A proline in a loop, flanked by an aspartate and a threonine, sits at the heart of this binding site, and nearby helices add a mix of greasy and polar side chains. The target is a phosphopantetheine-binding protein from Cyanophyceae, or possibly one domain of it.

Target sequence: MKTHNLDVMQVSQIEKDTEGHELEKFPSLEEVQDWILLYIANLLELETEEIDITVPFSTYGLDSSVAVGLTGDLADWLGLDLDPTLLYDYPTIESLVQYLSSELH

Starting design, a 92-residue minibinder: GVRLIYYEDNYYLYQVDEYYAEIYLIREEPEDRTYRARVYDVADGIGGSDGNAERFIFEYIKLPLTEEELIDLFANVAIFYARKFRRRRARQ

A model of the two together, with the target as the first chain:
Amino acid sequence: MKTHNLDVMQVSQIEKDTEGHELEKFPSLEEVQDWILLYIANLLELETEEIDITVPFSTYGLDSSVAVGLTGDLADWLGLDLDPTLLYDYPTIESLVQYLSSELH
Amino acid sequence: GVRLIYYEDNYYLYQVDEYYAEIYLIREEPEDRTYRARVYDVADGIGGSDGNAERFIFEYIKLPLTEEELIDLFANVAIFYARKFRRRRARQ
């Protein structure tokens, strides 16, 4: 499990909030997208380059078992409380990452 | 495994291994619905007891799912929350 930056790469923490708020290092949005791509690529036995981030998960034949399971694994990795139905609200990799961007800021 | 025990409009009762999971609508808005998942040990019997059940809330942006698709989705939601319940108890 990755709990911090890739090697020496830091989240751009130019400024920290220290007033009772502990800043945890979260993966970058690029890392989150890559994680999701690899997850799906492994399930489909494809290379990540074969997956279009704008295509709905359902078009790849991913069912509710995968959708809910991916969300649970993602939540565990990020340490977030995500609704198990998240992929139904954000049915493409692009839209899911965009949503996660708004939740992290 | 997971098994659907009983369902009617807006209420679903699943068994996931040694747990029951009740999933039911608690609020409906024009564009989304809010559900509660209530998880407890099968040993408590259907309905459970207040002290041993854990409650979770999730939202679902309205999509046109068939009845069968919704039953399958909620079966996986039941598994999701049963796992979460089990982990919390194991850490105690």
């Amino acid at each position: 499990m990755k709990t911090h930056n890739l090697d020496v790469m830091q989240v751009s923490q130019i400024e920290k909030d220290t007033e009772g708020h502990e800043l945890e290092k979260f993966p970058s949005l690029e890392e989150v997208q890559d994680w999701i791509l690899l997850y799906i690529a492994n399930l489909l036995e494809l290379e990540t380059e074969e997956i279009d981030i704008t295509v709905p998960f359902s078009t790849y034949g991913l069912d509710s078992s995968v959708a809910v399971g991916l969300t649970g694994d993602l939540a565990d990795w990020l340490g977030l409380d995500l609704d198990p139905t998240l992929l139904y609200d954000y049915p493409t990799i692009e839209s899911l990452v965009q949503y996660l961007s708004s939740e992290l800021h | 495994g997971v098994r659907l025990i009983y369902y009617e409009d807006n209420y679903y009762l699943y068994q996931v291994d040694e747990y029951y999971a009740e999933i039911y609508l608690i609020r409906e808005e024009p564009e989304d619905r809010t559900y509660r998942a209530r998880v407890y040990d099968v040993a408590d019997g259907i309905g459970g007891s207040d002290g041993n059940a854990e409650r979770f809330i999730f939202e679902y942006i309205k999509l046109p799912l068939t009845e069968e698709e919704l039953i399958d989705l909620f079966a996986n939601v039941a598994i999701f929350y049963a796992r979460k319940f089990r982990r919390r108890r194991a850490r105690q």

The binder's strand 5 makes backbone hydrogen bonds on either side of that proline, target Pro84, while its helix 1 lies against the proline and the neighbouring helices. All structures and outcomes here are computed rather than measured, with each swap's effect inferred from a predicted interface. Every step alters the working design, meaning the best binder so far, and is compared with it.

## Step 1: Phe58Leu

The binder's Phe58, on strand 5, rests against target Asp83, Pro84 and Thr85. Would Phe58Leu likely compromise the hold?

Result: Yes, the predicted hold loosens. Leucine reaches only the proline, and binder Glu59 loses its backbone bond to target Thr85. The broad ring may help seat the strand.

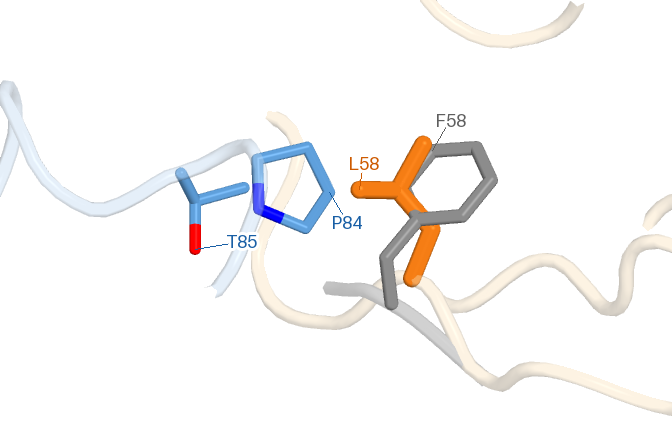
Phe58Leu by target Pro84 and Thr85, with the old binder laid onto the new pose, the old side chain gray, the new one orange and target residues blue. Here and below, any dashes link polar atoms that lie close in one sampled model; the discussion ignores those that don't recur across predictions.

## Step 2: Phe58Lys and Asn76Asp

Binder Phe58 covers the proline loop, while Asn76 on helix 1 hydrogen-bonds to target Ser64 and touches Ser65 and Val68. True or false: Phe58Lys with Asn76Asp weakens predicted binding.

Result: True, modelled binding is weaker. The new aspartate bonds to both serines, but lysine only grazes target Thr85 and binder Glu59 loses its backbone bonds. That suggests trouble on the strand, though neither swap is isolated.

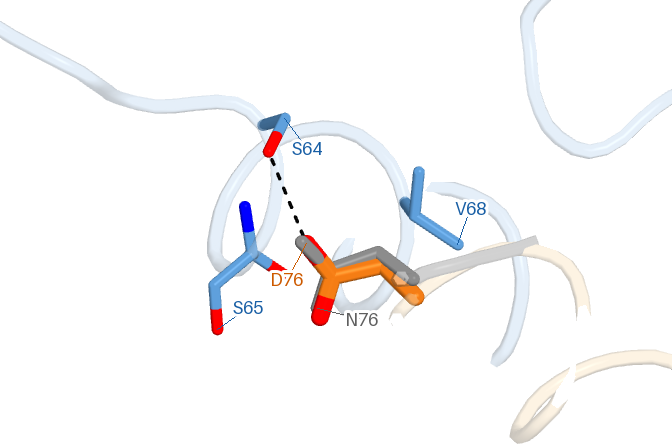
Asn76Asp beside target Ser64, Ser65 and Val68.

## Step 3: Asp72His and Phe80Asp

On binder helix 1, Asp72 brushes target Ser64, and Phe80 lies across target Val68, Gly72 and Pro84. Do Asp72His and Phe80Asp reduce the modelled hold?

Result: Yes, it is predicted to fall sharply, with no reliable pose. Putting a charge on a nonpolar patch is a plausible cause, although the histidine may contribute.

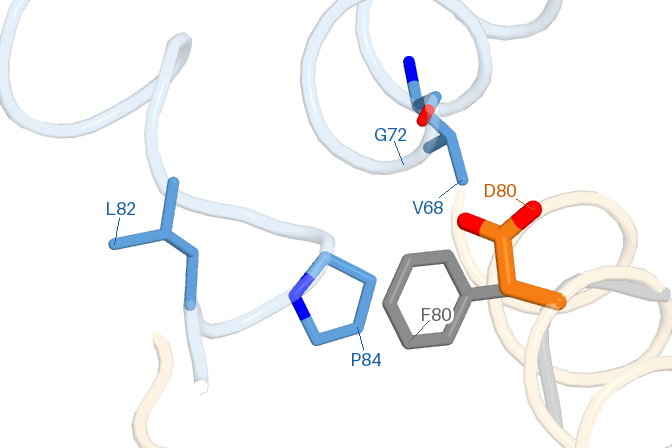
Phe80Asp laid onto the earlier pose, near target Val68, Gly72, Leu82 and Pro84.

## Step 4: Phe58Ile and Tyr81Gly

The binder's Phe58 and Tyr81 meet target Pro84 from strand and helix respectively. Will Phe58Ile with Tyr81Gly strengthen predicted engagement?

Result: No, it is computed to be far weaker, and the binder's placement becomes uncertain. Losing both rings probably uncovers the proline, but their separate effects are unknown.

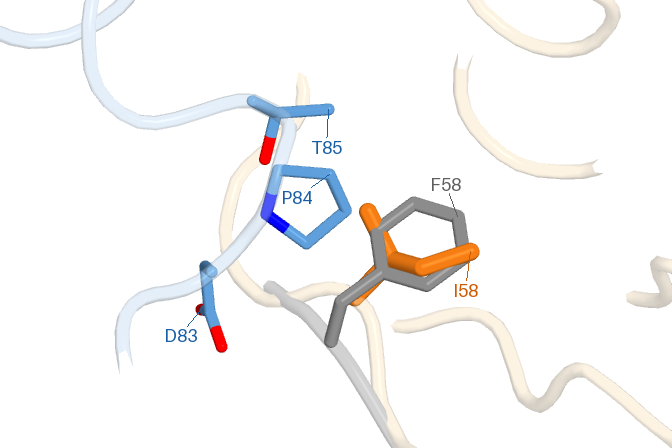
Phe58Ile laid onto the earlier pose, by target Asp83, Pro84 and Thr85.

## Step 5: Asp72Glu and Arg87Gly

Binder Asp72 skims target Ser64, and Arg87, farther along the helix, forms a salt bridge with target Asp76. Would Asp72Glu with Arg87Gly likely compromise the hold?

Result: Yes, the hold probably slackens. Glutamate still only skims the serine, the bridge disappears, and the pose shifts, costing strand 5 some loop contacts. The bridge may help orient the binder, though this pair cannot establish that.

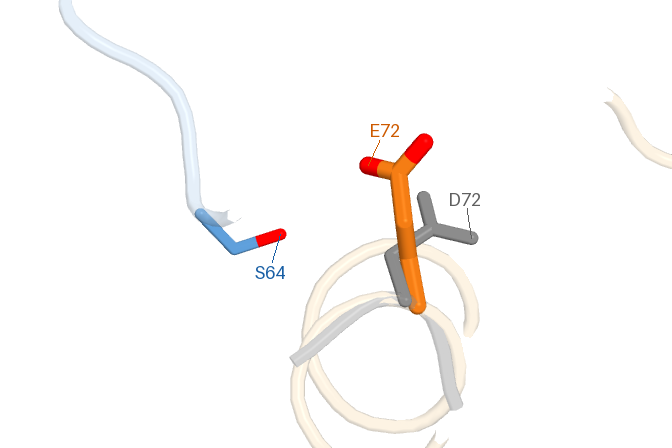
Asp72Glu near target Ser64.

## Step 6: Phe58Asn and Glu59Leu

Binder Phe58 lies on the proline loop, and the backbone of Glu59 bonds to target Asp83 and Thr85. True or false: Phe58Asn with Glu59Leu weakens predicted binding.

Result: True, computed binding is much weaker, and no dependable pose emerges. Together the swaps may unseat the strand from the loop.

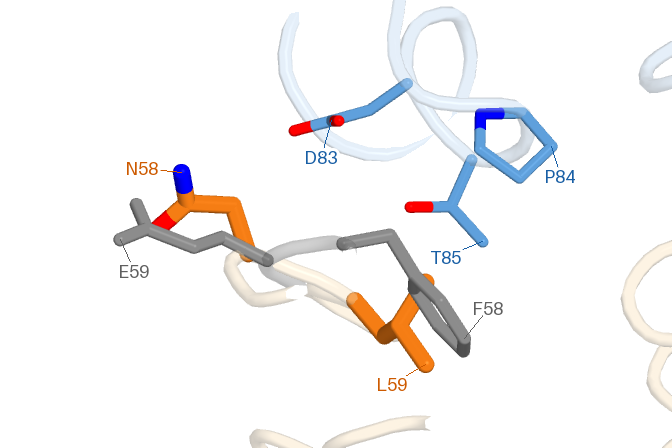
Phe58Asn and Glu59Leu with target Asp83, Pro84 and Thr85.

## Step 7: Asn76His

The binder's Asn76 hydrogen-bonds to target Ser64 and nestles against Ser65 and Val68. Does Asn76His reduce the expected hold?

Result: Yes, the predicted hold is greatly reduced, leaving the pose in doubt. A rigid imidazole may be unable to reproduce the small amide's bonding geometry.

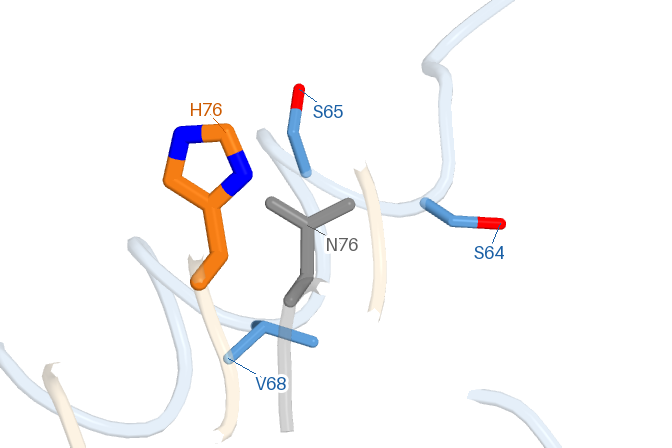
Asn76His with target Ser64, Ser65 and Val68.

## Step 8: Phe80Val

Binder Phe80 spans target Val68, Gly72 and Pro84. Will Phe80Val let the modelled binder engage more strongly?

Result: No, far less strongly by prediction, and without a trustworthy pose. Glycine leaves an opening on the target helix that a large ring can fill. Valine is nonpolar too, but probably too short, and it is less suited to a helix.

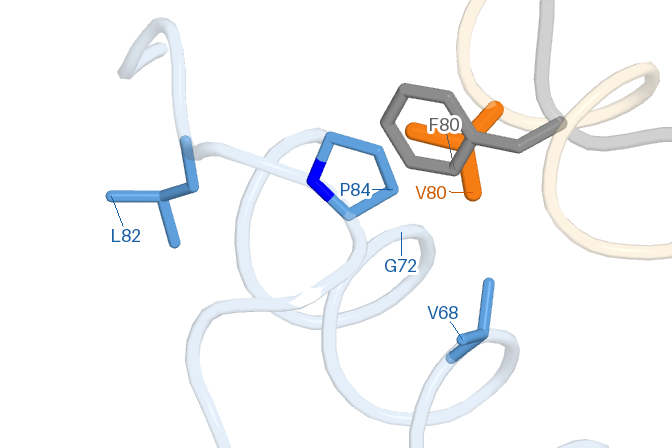
Phe80Val with target Val68, Gly72, Leu82 and Pro84.

## Step 9: Val77Phe

Val77, on binder helix 1, touches target Pro84. Would Val77Phe likely compromise the hold?

Result: Yes, the predicted loss is severe, and the binder cannot be placed with confidence. With several rings already around the proline, there may be no room for another.

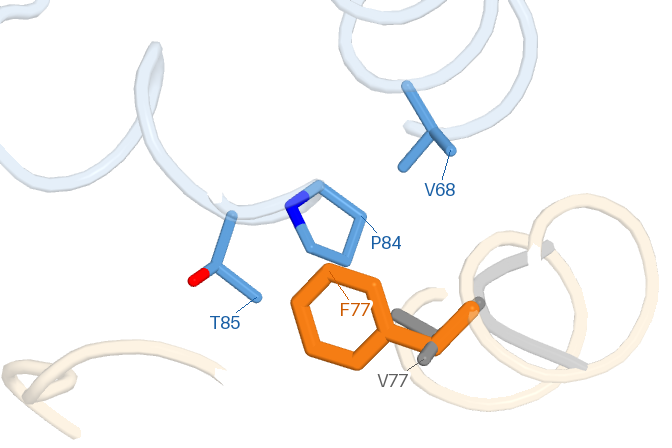
Val77Phe laid onto the earlier pose, near target Val68, Pro84 and Thr85.

## Step 10: Phe58Tyr

Binder Phe58 sits on target Asp83, Pro84 and Thr85. True or false: Phe58Tyr, which adds a hydroxyl, weakens predicted binding.

Result: True, modelled binding is far weaker. Tyrosine makes no lasting contact, and the strand seems to slip: binder Phe56 now meets target Pro84, Ile57 takes over the backbone bond to target Thr85, and Glu59 lands near the like charge of target Asp89. The original niche may not accommodate the hydroxyl.

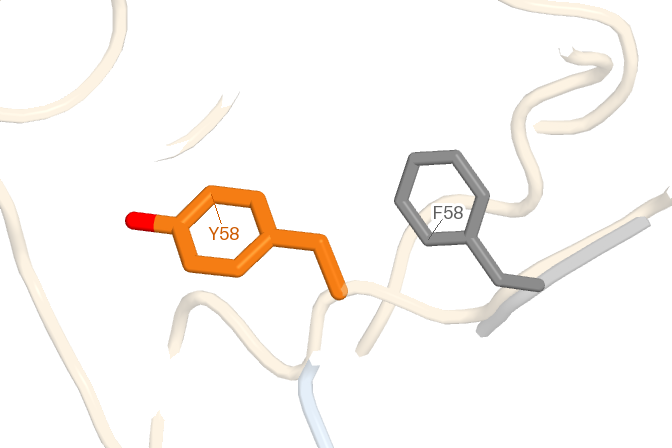
Phe58Tyr, with the old binder laid onto the new pose.

## Step 11: Val77Ile

Binder Val77 leans on target Pro84. Will Val77Ile strengthen the computed engagement?

Result: No, it is predicted to be about as strong, so valine stays. Isoleucine keeps the proline contact, while binder Phe58 and Leu73 lose touch with target Asp83 and Thr85 respectively. An extra carbon seems tolerable where a ring is not.

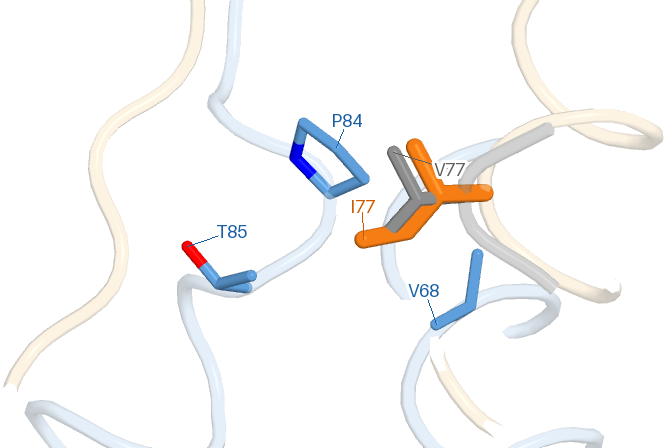
Val77Ile beside target Val68, Pro84 and Thr85.

## Step 12: Asp32Arg and Ile57Thr

Binder Asp32, on strand 4, has no consistent target contact, and Ile57 on strand 5 just grazes target Asp83. Do Asp32Arg and Ile57Thr reduce the modelled hold?

Result: No, the predicted hold becomes firmer, and both swaps join the working design. The contacts are unchanged and do not explain why. Trading a negative charge for a positive one may suit this acidic target, but neither swap can claim the credit alone.

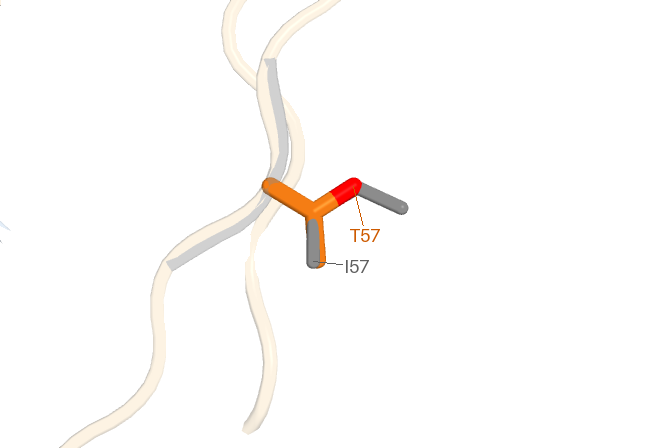
Ile57Thr, with the old binder laid onto the new pose.

## Step 13: Glu59Ser

Binder Glu59 bonds through its backbone to target Asp83 and Thr85. Will Glu59Ser strengthen predicted engagement?

Result: Yes, computed engagement is stronger, and serine is carried forward. The same backbone bonds remain, so the gain may come from removing a negative charge near the target's aspartates.

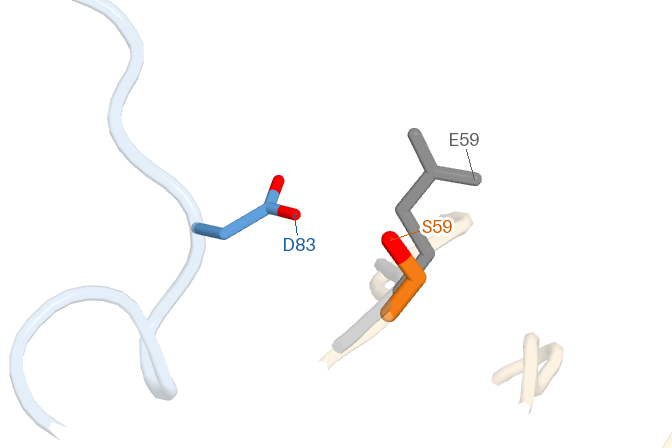
Glu59Ser beside target Asp83.

## Step 14: Arg32Phe and Phe58Val

In the working design, Arg32 now forms a salt bridge with target Asp89, and Phe58 still covers the proline loop. Would Arg32Phe with Phe58Val likely compromise the hold?

Result: Yes, the expected hold drops steeply, with no convincing pose. Phenylalanine cannot make the bridge and valine offers less surface to the loop, so either or both could be responsible.

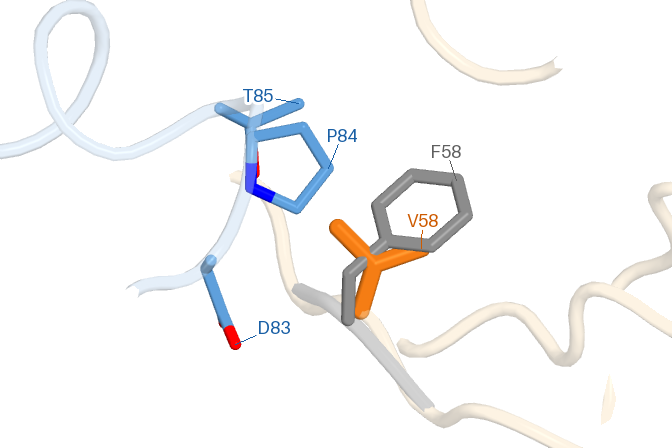
Phe58Val laid onto the earlier pose, by target Asp83, Pro84 and Thr85.

## Step 15: Ile61Leu

Ile61, on binder strand 5, touches target Asp89 and makes a backbone hydrogen bond to it. True or false: Ile61Leu weakens predicted binding.

Result: False; modelled binding barely shifts, and isoleucine stays. Leucine keeps both interactions, suggesting that side-chain branching matters little here.

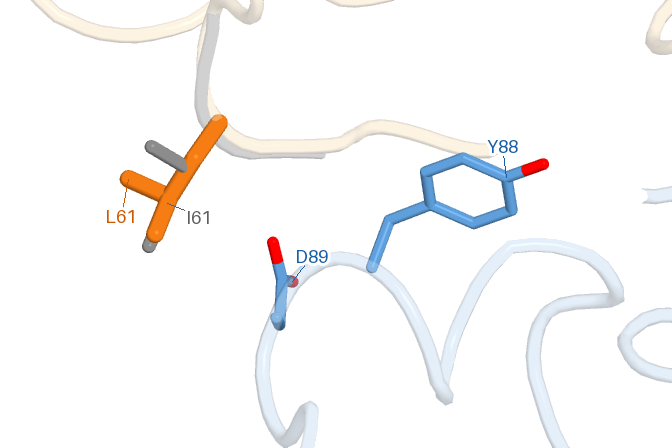
Ile61Leu beside target Tyr88 and Asp89.

## Step 16: Phe80Leu and Lys84Tyr

On the binder's helix, Phe80 covers target Val68, Gly72 and Pro84, while Lys84 forms a salt bridge with target Asp81. Do Phe80Leu and Lys84Tyr reduce the expected hold?

Result: Yes, the predicted reduction is large, and the pose is unresolved. Thinner packing and the missing positive charge may both contribute.

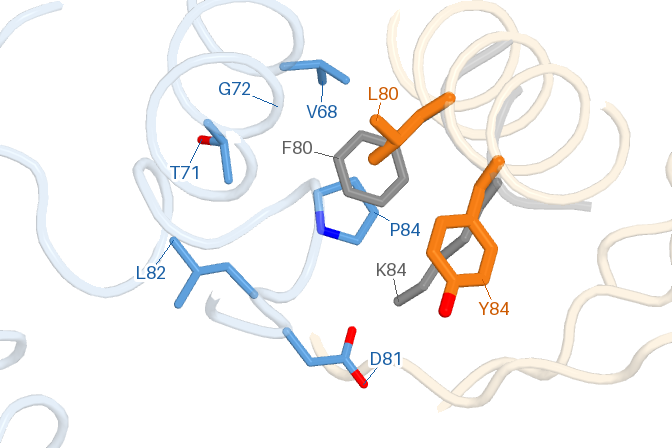
Phe80Leu and Lys84Tyr laid onto the earlier pose, near target Val68, Gly72, Asp81 and Pro84.

## Step 17: Asn76Tyr

Binder Asn76 hydrogen-bonds to target Ser64 and contacts Ser65 and Val68. Will Asn76Tyr let the modelled binder engage more strongly?

Result: No, it is predicted to engage less strongly. Tyrosine lies against the same residues without the hydrogen bond, and binder Ile61 loses its packing against target Asp89. Bulk apparently cannot replace a well-placed polar group.

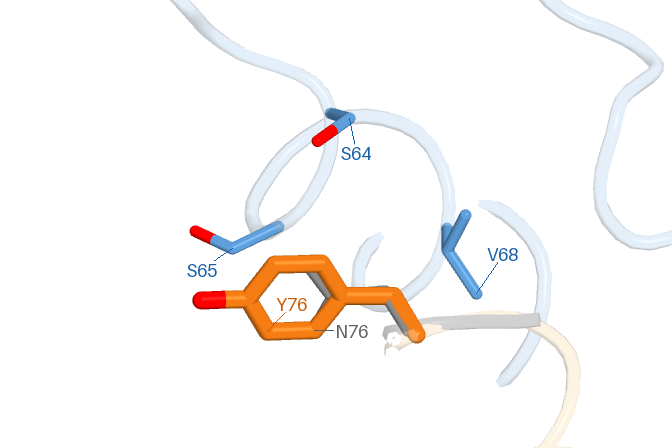
Asn76Tyr beside target Ser64, Ser65 and Val68.

## Step 18: Tyr60Met

Tyr60, on binder strand 5, rests on target Thr85. Would Tyr60Met likely compromise the hold?

Result: Unlikely; the predicted hold tightens, and methionine enters the working design. It touches both target Thr85 and Tyr88, although binder Ile61 no longer packs against target Asp89. A flexible nonpolar chain may follow this surface better than a stiff ring.

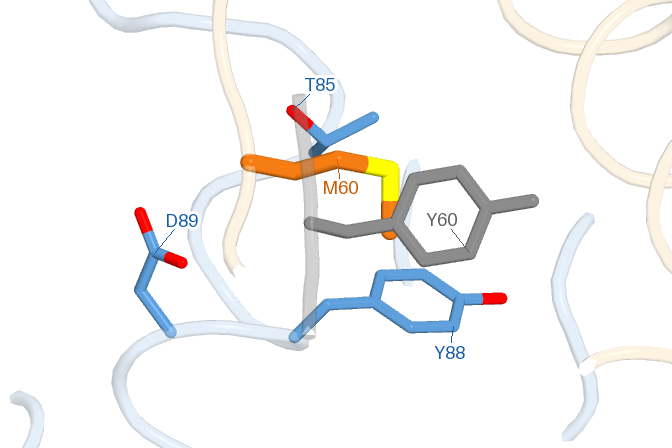
Tyr60Met beside target Thr85, Tyr88 and Asp89.

## Step 19: Ser59Tyr

Binder Ser59 makes backbone bonds to target Asp83 and Thr85. True or false: Ser59Tyr weakens predicted binding.

Result: True, computed binding is far weaker, so serine stays. The backbone bonds survive, but binder Arg32 loses its bridge to target Asp89. The bulky ring may crowd the arginine out of position.

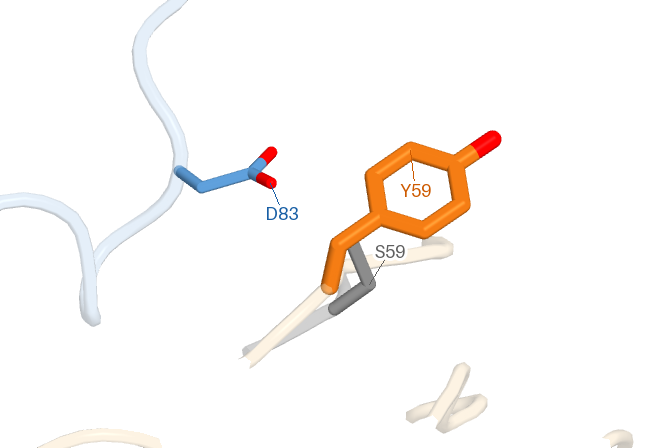
Ser59Tyr beside target Asp83.

## The best design

The top-ranked design carries Asp32Arg, Ile57Thr, Glu59Ser and Tyr60Met. It is predicted to bind far better than the start, with a confidently modelled interface.

Final sequence: GVRLIYYEDNYYLYQVDEYYAEIYLIREEPERRTYRARVYDVADGIGGSDGNAERFTFSMIKLPLTEEELIDLFANVAIFYARKFRRRRARQ

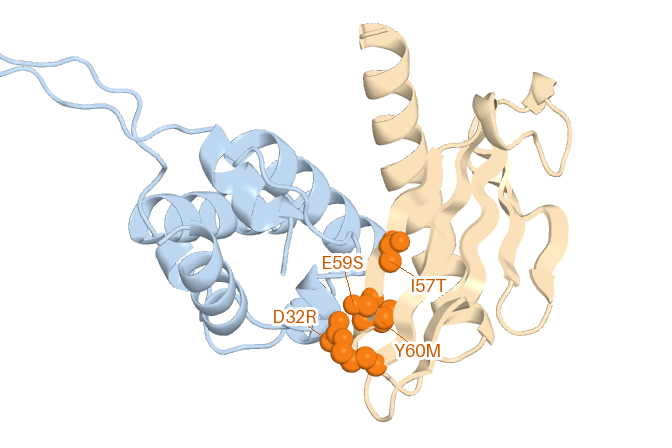
The whole final complex, with the target pale blue, the binder pale orange and side chains that differ from the start as orange spheres.

## What this target wants

The predictions favor a close-fitting nonpolar collar around target Pro84. That means phenylalanine at binder positions 58 and 80 and valine or isoleucine at 77, with Tyr81 alongside, though that residue is never varied alone.

Along the binder's strand, positions 59 and 61 supply backbone hydrogen bonds. The favored side chains are a small, neutral serine at 59, a flexible methionine at 60, and isoleucine or leucine at 61. Binder Met60 joins the untested Leu63 and Leu73 against target Tyr88.

At the edges, the models favor binder Asn76 for its hydrogen bond to target Ser64. They also pair binder Arg32, Lys84 and Arg87 with target Asp89, Asp81 and Asp76 respectively, although those charges are only ever changed alongside other swaps.

On the binder, the predictions argue against shrinking either key phenylalanine, adding a hydroxyl at 58, placing rings at 59, 76 or 77, and, more tentatively, removing positive charges that face the target's aspartates.